# A two-helix minibinder for PilZ

The surface this binder covers on PilZ, a pilus assembly protein from Bacillota, is a stretch of β-strands bordered by loops and a helix. The 64-residue binder lays two helices across it. All structures and outcomes described here are computed, and none has been measured.

Target sequence: MAQEILRVTQKLDIIEEDPETLKKDIYFSRVEDVGAESVLITTPFRRGFYLPPRIGRLIAVRVVADKIPYMFKANLLRYRAEQIPLWEISKPVSFYKIQLRENVRLDISLGVSLEVLTASEETKAIRTLTRDISAGGIQVVLVNPLPIGTVVKATVTLGADFVLETQGTVIRLMPPLPPLDKYFAGIQFAELDPPTKQKIIRFIFAKQAELRMKEKEWFC

Starting binder: NPHEEYKEQLGAEYERLFSEFDRVFERFEQPDVSPEERQELLDQLEELQEQFDELLRKIREANQ

Here is the predicted structure of the unmutated complex.
Amino acid sequence: MAQEILRVTQKLDIIEEDPETLKKDIYFSRVEDVGAESVLITTPFRRGFYLPPRIGRLIAVRVVADKIPYMFKANLLRYRAEQIPLWEISKPVSFYKIQLRENVRLDISLGVSLEVLTASEETKAIRTLTRDISAGGIQVVLVNPLPIGTVVKATVTLGADFVLETQGTVIRLMPPLPPLDKYFAGIQFAELDPPTKQKIIRFIFAKQAELRMKEKEWFC
Amino acid sequence: NPHEEYKEQLGAEYERLFSEFDRVFERFEQPDVSPEERQELLDQLEELQEQFDELLRKIREANQ
């Protein structure tokens, strides 16, 4: 599966960040061959300039596979000046998806328990519902407002298979949606590890697909 | 005023559902819940969640 992301003729973007300006330059390359232990690419090129071939150089590479952008890092192992200038780079061990999909949001009411973290050891849990969920956070219904900056331990029930337990911070507090006299609070999750983010994203897509199937089956 | 009465009805129904949710969810969180009771509580919570989603949709429409 990881090897199917890198295929001969696949276009690559080599992203170079200037350490002084923090500006990112993009050099263009292409996969010429995928070996057992290394990948052969065209020398990265931008506006008439080749990227200098410093052996051992760590490069950040962006590739689009099946319309999904991924990032990986690799080292320049060797360069070859045959018919065209080529770089032999280390084979990537892992790929990282670019974050656009992590912002998918689903409007849904899920059971959630909030424990406000204080200096006091006795903290009463707030039992409420989400208004929406994404991989980065939730919006919840509150009877009593929580100040912006409040840190909570959130326990969100994502069906029978998965209960998310994580720390979050109140980043937004909104007046109630009439005729309700309850507040809506935006809670941003602390940095979640990639497997946990993936589970939330899969839940969102599965729920959306389930809703479409139900609408289709009812023949309204 | 029928429009205002409808809105008050929606708010009252939301409060009723919220009270029922709180009762069921509080029981669901208890450590002594049996596997059979836990499944029944999950079914109740799922039904309540669907009712909340529909009611919130109605509230948003009434405010537009």

Each design is built from, and compared with, the best one so far, called the template.

## Ser109 and the proline-rich loop

Asp53, in the binder's second helix, hydrogen-bonds to both the side chain and the backbone of the target's Ser109. What happens if D53N keeps the shape but removes the charge? Predicted binding is weaker, and the template stays. The binder can no longer be placed reliably, perhaps because an amide accepts these hydrogen bonds less well than a carboxylate.

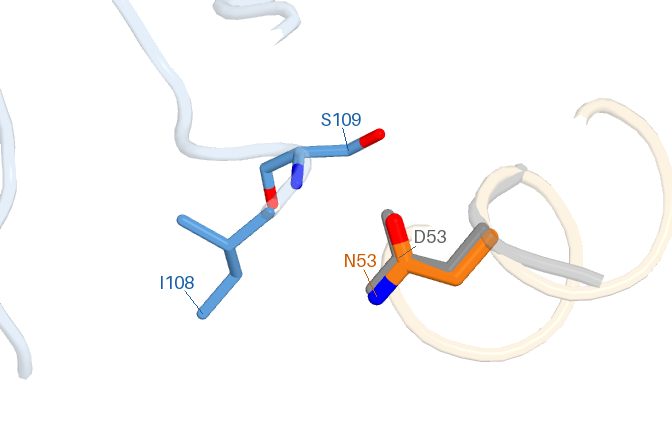
D53N laid onto the template's pose near Ile108 and Ser109, with the old side chain gray, the new one orange and target residues blue. Only one of the repeated predictions is pictured each time, with dashes for its possible hydrogen bonds; the text counts only contacts that most of the models share.

In the binder's first helix, Lys7 rests against Pro179 in a target loop. How does K7L fare there? It is expected to help, and this design becomes the template. Leucine keeps the proline contact, while the binder's distant Glu29 loses a salt bridge to the target's Arg127. A nonpolar side chain is a reasonable neighbor for proline, but the contacts do not clearly explain the gain.

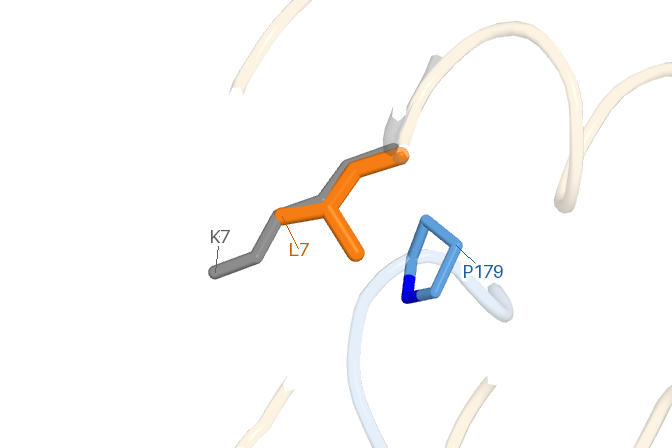
K7L beside the target's Pro179.

The binder's Asp53 now touches the target's Ile108 as well as bonding to Ser109. Is there room for D53W? Predicted binding is greatly reduced, so aspartate stays. No dependable pose emerges. The large indole probably crowds the strand, and it cannot accept the hydrogen bonds that aspartate did.

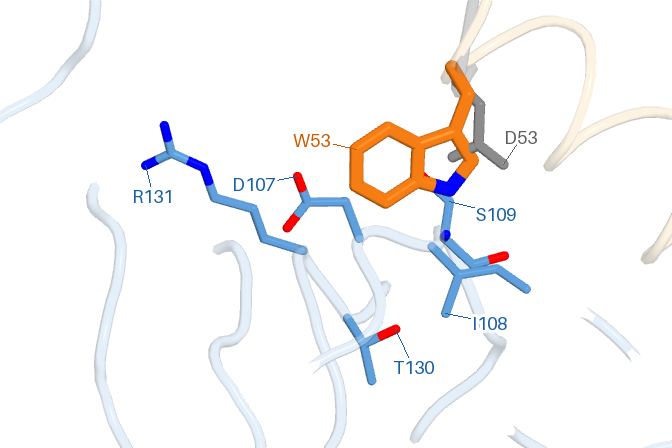
D53W overlaid on the template's pose near the target's Ile108, Ser109 and Arg131.

## Along the binder's first helix

The binder's Phe25 lies over the target's Gly111, Val112 and Arg127. What does F25K+D53S do, changing both this ring and the aspartate bonded to Ser109? The pair is expected to hurt badly and is dropped. The binder's placement becomes uncertain. Lysine would bring a positive charge toward Arg127, and serine may be too short to bond as aspartate did, but their effects cannot be separated.

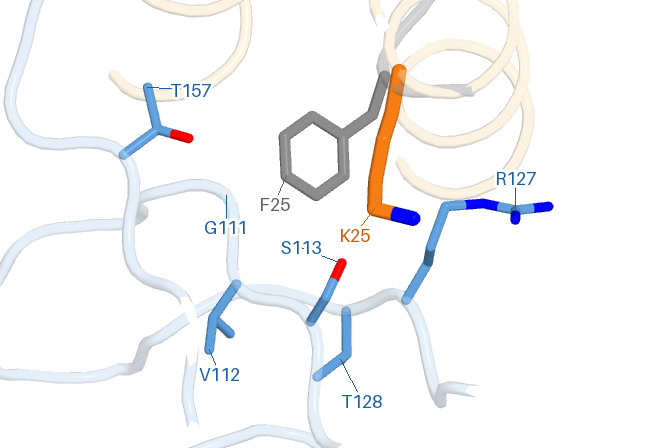
F25K overlaid on the template's pose near the target's Gly111, Val112 and Arg127.

One turn earlier, the binder's Phe21 covers the target's Gly111, Thr128 and Leu129. Can methionine, also nonpolar, stand in through F21M? Predicted binding is much weaker, and phenylalanine is retained. With no trustworthy pose to inspect, one can only infer that a slender, flexible chain fills this space poorly.

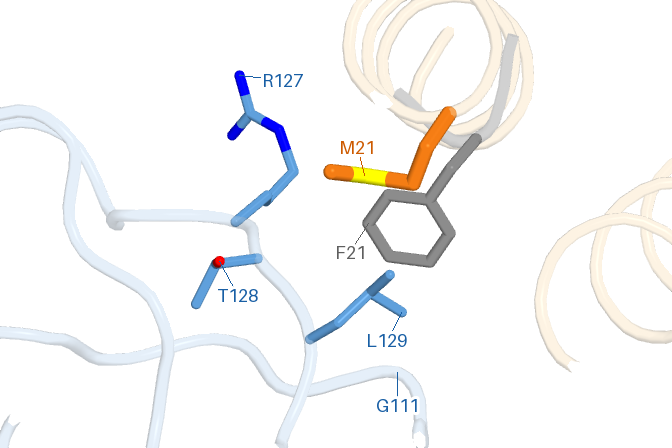
F21M near the target's Gly111, Thr128 and Leu129.

The binder's Glu15 forms a salt bridge with Lys182 in the target's proline-rich loop. What follows from E15Q, a neutral replacement of the same length? Predicted binding falls sharply, leaving the template as it is. The complex has no well-defined arrangement. Losing the salt bridge may contribute, if glutamine offers nothing useful in its place.

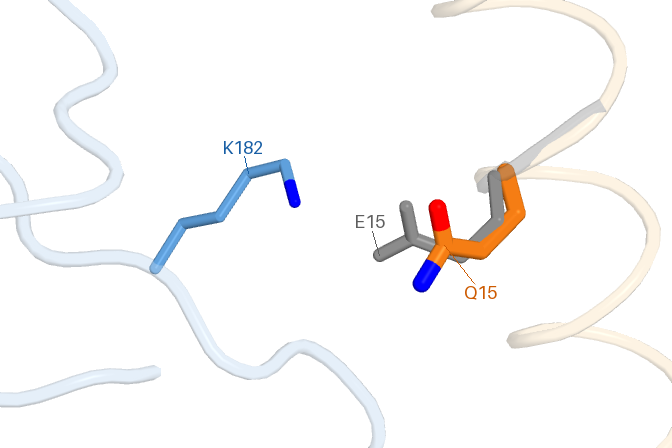
E15Q laid onto the template's pose beside the target's Lys182.

Could E15F trade that same salt bridge for a ring against the stem of Lys182? This too is expected to hurt greatly, and it is set aside. The binder again finds no convincing position. Phenylalanine cannot hydrogen-bond, which probably makes it a poor fit beside this charged part of the loop.

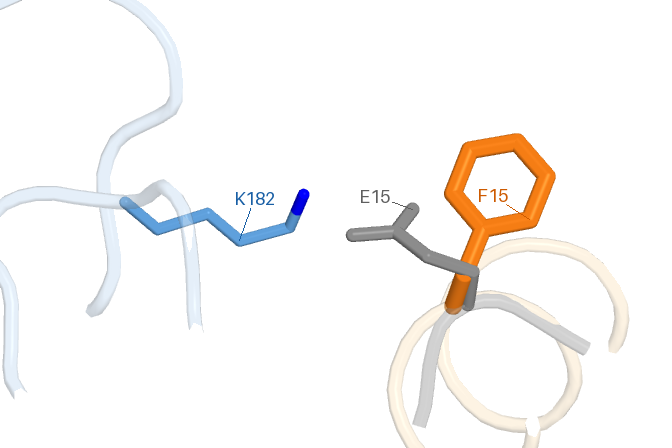
E15F laid onto the template's pose beside the target's Lys182.

The binder's Phe18 sits against the target's Thr128, Leu129 and Lys182. How does F18H, with its smaller and more polar ring, compare? The design has far weaker predicted binding and is not kept. Its pose is unresolved. Histidine likely covers Leu129 less well, and burying its nitrogens without partners would be costly.

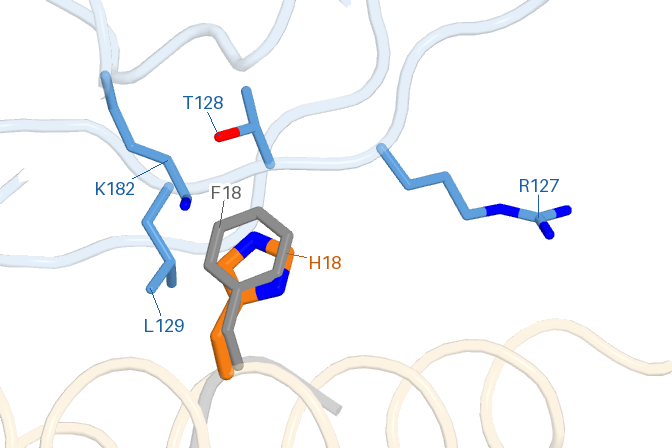
F18H among the target's Thr128, Leu129 and Lys182.

## Around Lys214, Arg127 and the neighboring strand

Glu50, in the binder's second helix, makes a salt bridge to Lys214 on the target's helix. What does E50Y make of this contact? A large drop in binding is predicted, so glutamate remains. The model cannot settle on a bound position. Tyrosine gives up the charge pairing and adds bulk, and either could be responsible.

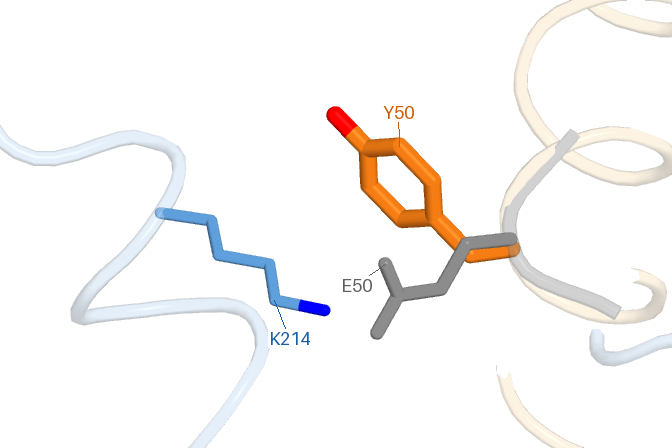
E50Y overlaid on the template's pose next to the target's Lys214.

The binder's Glu29 hydrogen-bonds to the target's Ser113 and touches Arg127, while Phe21 covers Gly111, Thr128 and Leu129. What if F21L+E29D shrinks both? Predicted binding is essentially unchanged, and the template is kept.

Leu21 reaches only Leu129, and Asp29 gives up the Ser113 bond but forms a salt bridge with Arg127. Elsewhere in the binder, Phe25 shifts from Gly111 toward Thr128, Phe18 leaves Leu129, and Asp22 loses its salt bridge to Arg127. Gains and losses may cancel. Branched leucine seems tolerable where methionine was not, at least alongside Asp29.

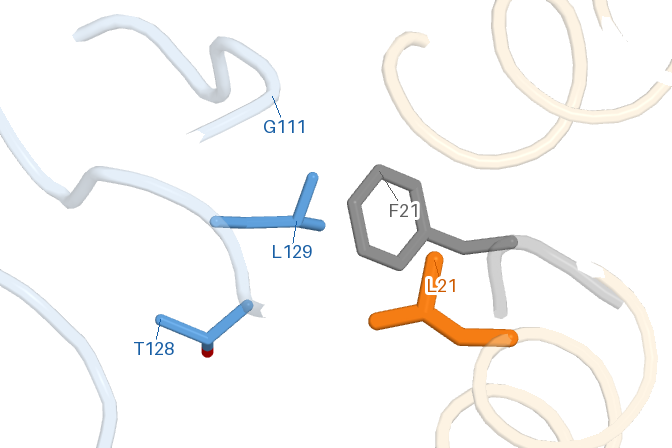
F21L near the target's Gly111, Thr128 and Leu129.

The binder's Glu26 also lies against the target's Arg127 and forms a salt bridge with it. What does reversing the charge with E26R do? It is expected to hurt and is not carried forward. The resulting pose is unreliable, plausibly because the two arginines repel each other.

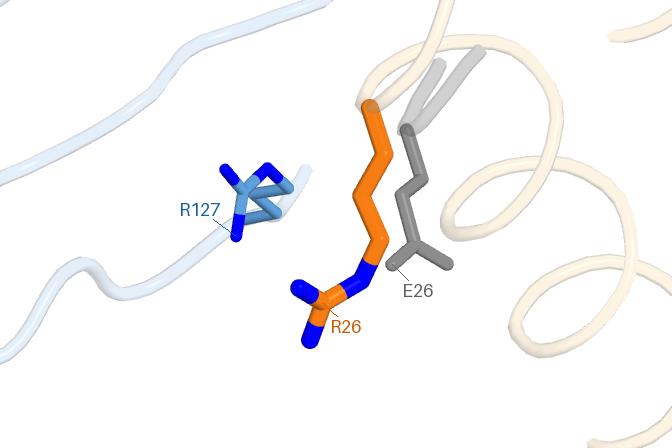
E26R beside the target's Arg127.

Gln49, in the binder's second helix, leans on the target's Ser109 and Leu110. How does E26A+Q49G fare, removing this side chain and trimming the glutamate paired with Arg127? Predicted binding is much stronger, making this the new template.

Ala26 still touches Arg127 without a salt bridge, and Gly49 only grazes Ser109. Fewer contacts do not in themselves explain a gain. Smaller residues may let the helices settle more comfortably on the strands, or avoid the cost of partly burying polar groups. Neither replacement can be credited alone.

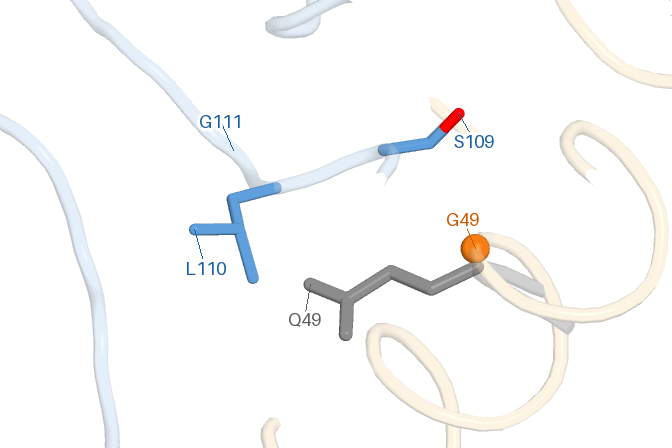
Q49G facing the target's Ser109, Leu110 and Gly111.

In this template, the binder's Glu29 has both a hydrogen bond to the target's Ser113 and a salt bridge to Arg127. Does neutralizing it with E29Q matter? Predicted binding stays about level, and glutamate is retained. Glutamine keeps the Ser113 bond but loses touch with Arg127, while the binder's Phe18 gains contact with the target's Val141. The charge here appears dispensable.

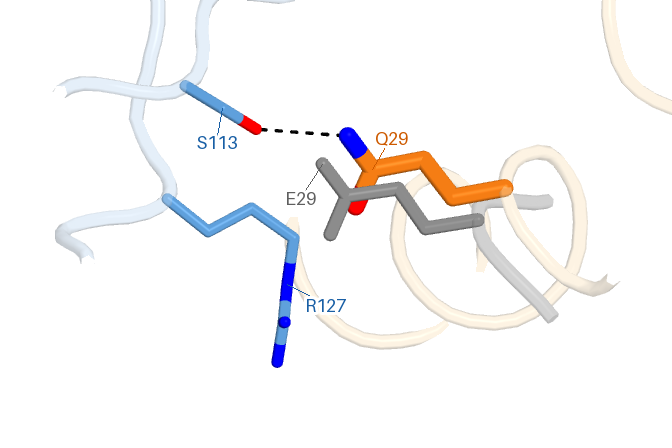
E29Q with the target's Ser113 and Arg127.

## Leu129 and the flanking loops

The binder's Phe21 and Phe52 meet the target's Leu129 from different helices, with Phe21 also covering Gly111 and Thr128. What comes of F21K+F52W? The combination is expected to hurt severely and is discarded. No credible pose is found. Lysine would put a charge on a largely nonpolar patch, and tryptophan may overfill it, though the design cannot show which matters more.

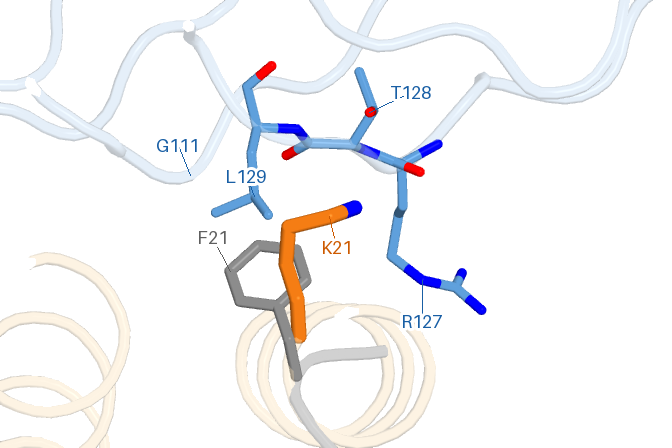
F21K laid onto the template's pose near the target's Gly111, Thr128 and Leu129.

The binder's Leu42 touches the target's Gly159 and Ala160. At the other flank, Glu15 pairs with the target's Lys182 but also lies near the like-charged Asp181. What is the effect of E15N+L42F? Predicted binding is improved, and both replacements enter the template.

Asn15 hydrogen-bonds to Asp181 and Lys182, while Phe42 spreads over Thr157 to Ala160. The binder's Phe28 and Arg38 also engage Ala160, and Phe18 reaches Val141, although Ile59 leaves Leu177. Relief of repulsion and broader packing are both plausible causes. Position 15 can evidently do without a charge in this setting, and the shorter amide may fit the loop in a way glutamine does not. Asparagine is not tested alone, however.

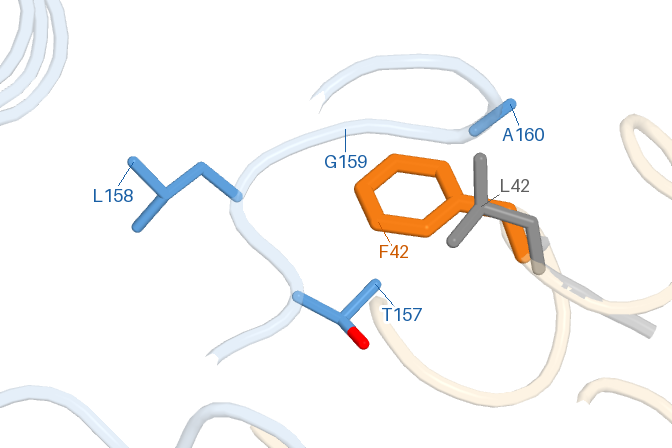
L42F along the target's Thr157, Leu158, Gly159 and Ala160.

The binder's Leu7 still rests on the target's Pro179. What happens when L7K restores the original lysine? Predicted binding hardly changes, so leucine stays. Lysine keeps the proline contact, presumably through its hydrocarbon stem. Far away, the binder's Arg38 still touches Ala160 but loses its hydrogen bond there and its salt bridge to Asp161. Leucine's earlier advantage seems to depend on the rest of the design.

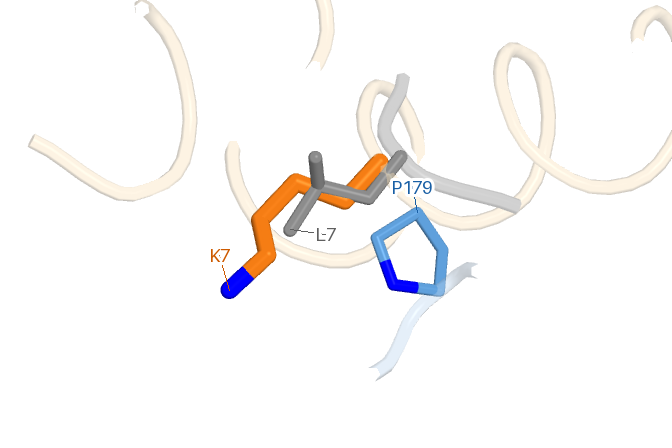
L7K beside the target's Pro179.

The binder's Phe52 presses against the target's Leu129. How does the smaller side chain of F52L do? It is expected to help, and the replacement is adopted. Leucine makes only light contact with Ser109 and Leu129, so added packing does not account for the result. Less bulk may let the neighboring side chains sit more comfortably.

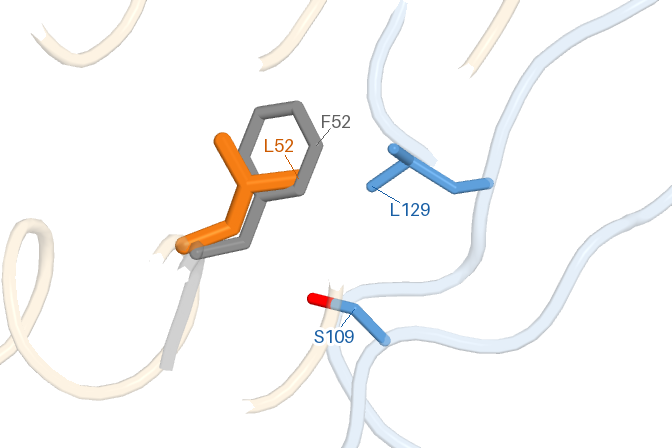
F52L near the target's Ser109 and Leu129.

## The interface as a whole

That design is the best overall. It carries K7L+E15N+E26A+L42F+Q49G+F52L, has a confidently modelled interface, and is predicted to bind far more strongly than the starting binder.

Final binder: NPHEEYLEQLGAEYNRLFSEFDRVFARFEQPDVSPEERQELFDQLEELGEQLDELLRKIREANQ

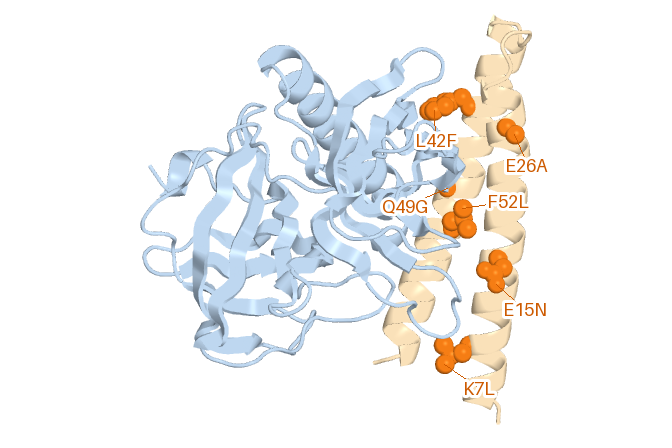
The final complex, with the target pale blue, the binder pale orange and the side chains that differ from the start shown as orange spheres.

The predictions favor a nonpolar face over the target's Gly111, Val112 and Leu129, supplied by the binder's Phe18, Phe21 and Phe25. Histidine at 18 and methionine at 21 are disfavored, as are the paired replacements that put lysine at 21 or 25. Around this face they favor modest bulk: leucine at binder position 52 and, as a pair, alanine at 26 with glycine at 49.

Among polar contacts, they favor keeping the binder's Asp53 against the target's Ser109, where even asparagine falls short, and Glu50 opposite Lys214. Position 29 accepts glutamate or glutamine toward Ser113, while arginine at 26, beside the target's Arg127, is best avoided.

At the flanks, the predictions favor asparagine at binder position 15, near the target's Lys182, together with phenylalanine at 42 over Thr157 to Ala160. Glutamine and phenylalanine at 15 both fare poorly. Position 7 needs to meet the target's Pro179 only with a hydrocarbon surface, it seems, and in the later template either leucine or lysine serves.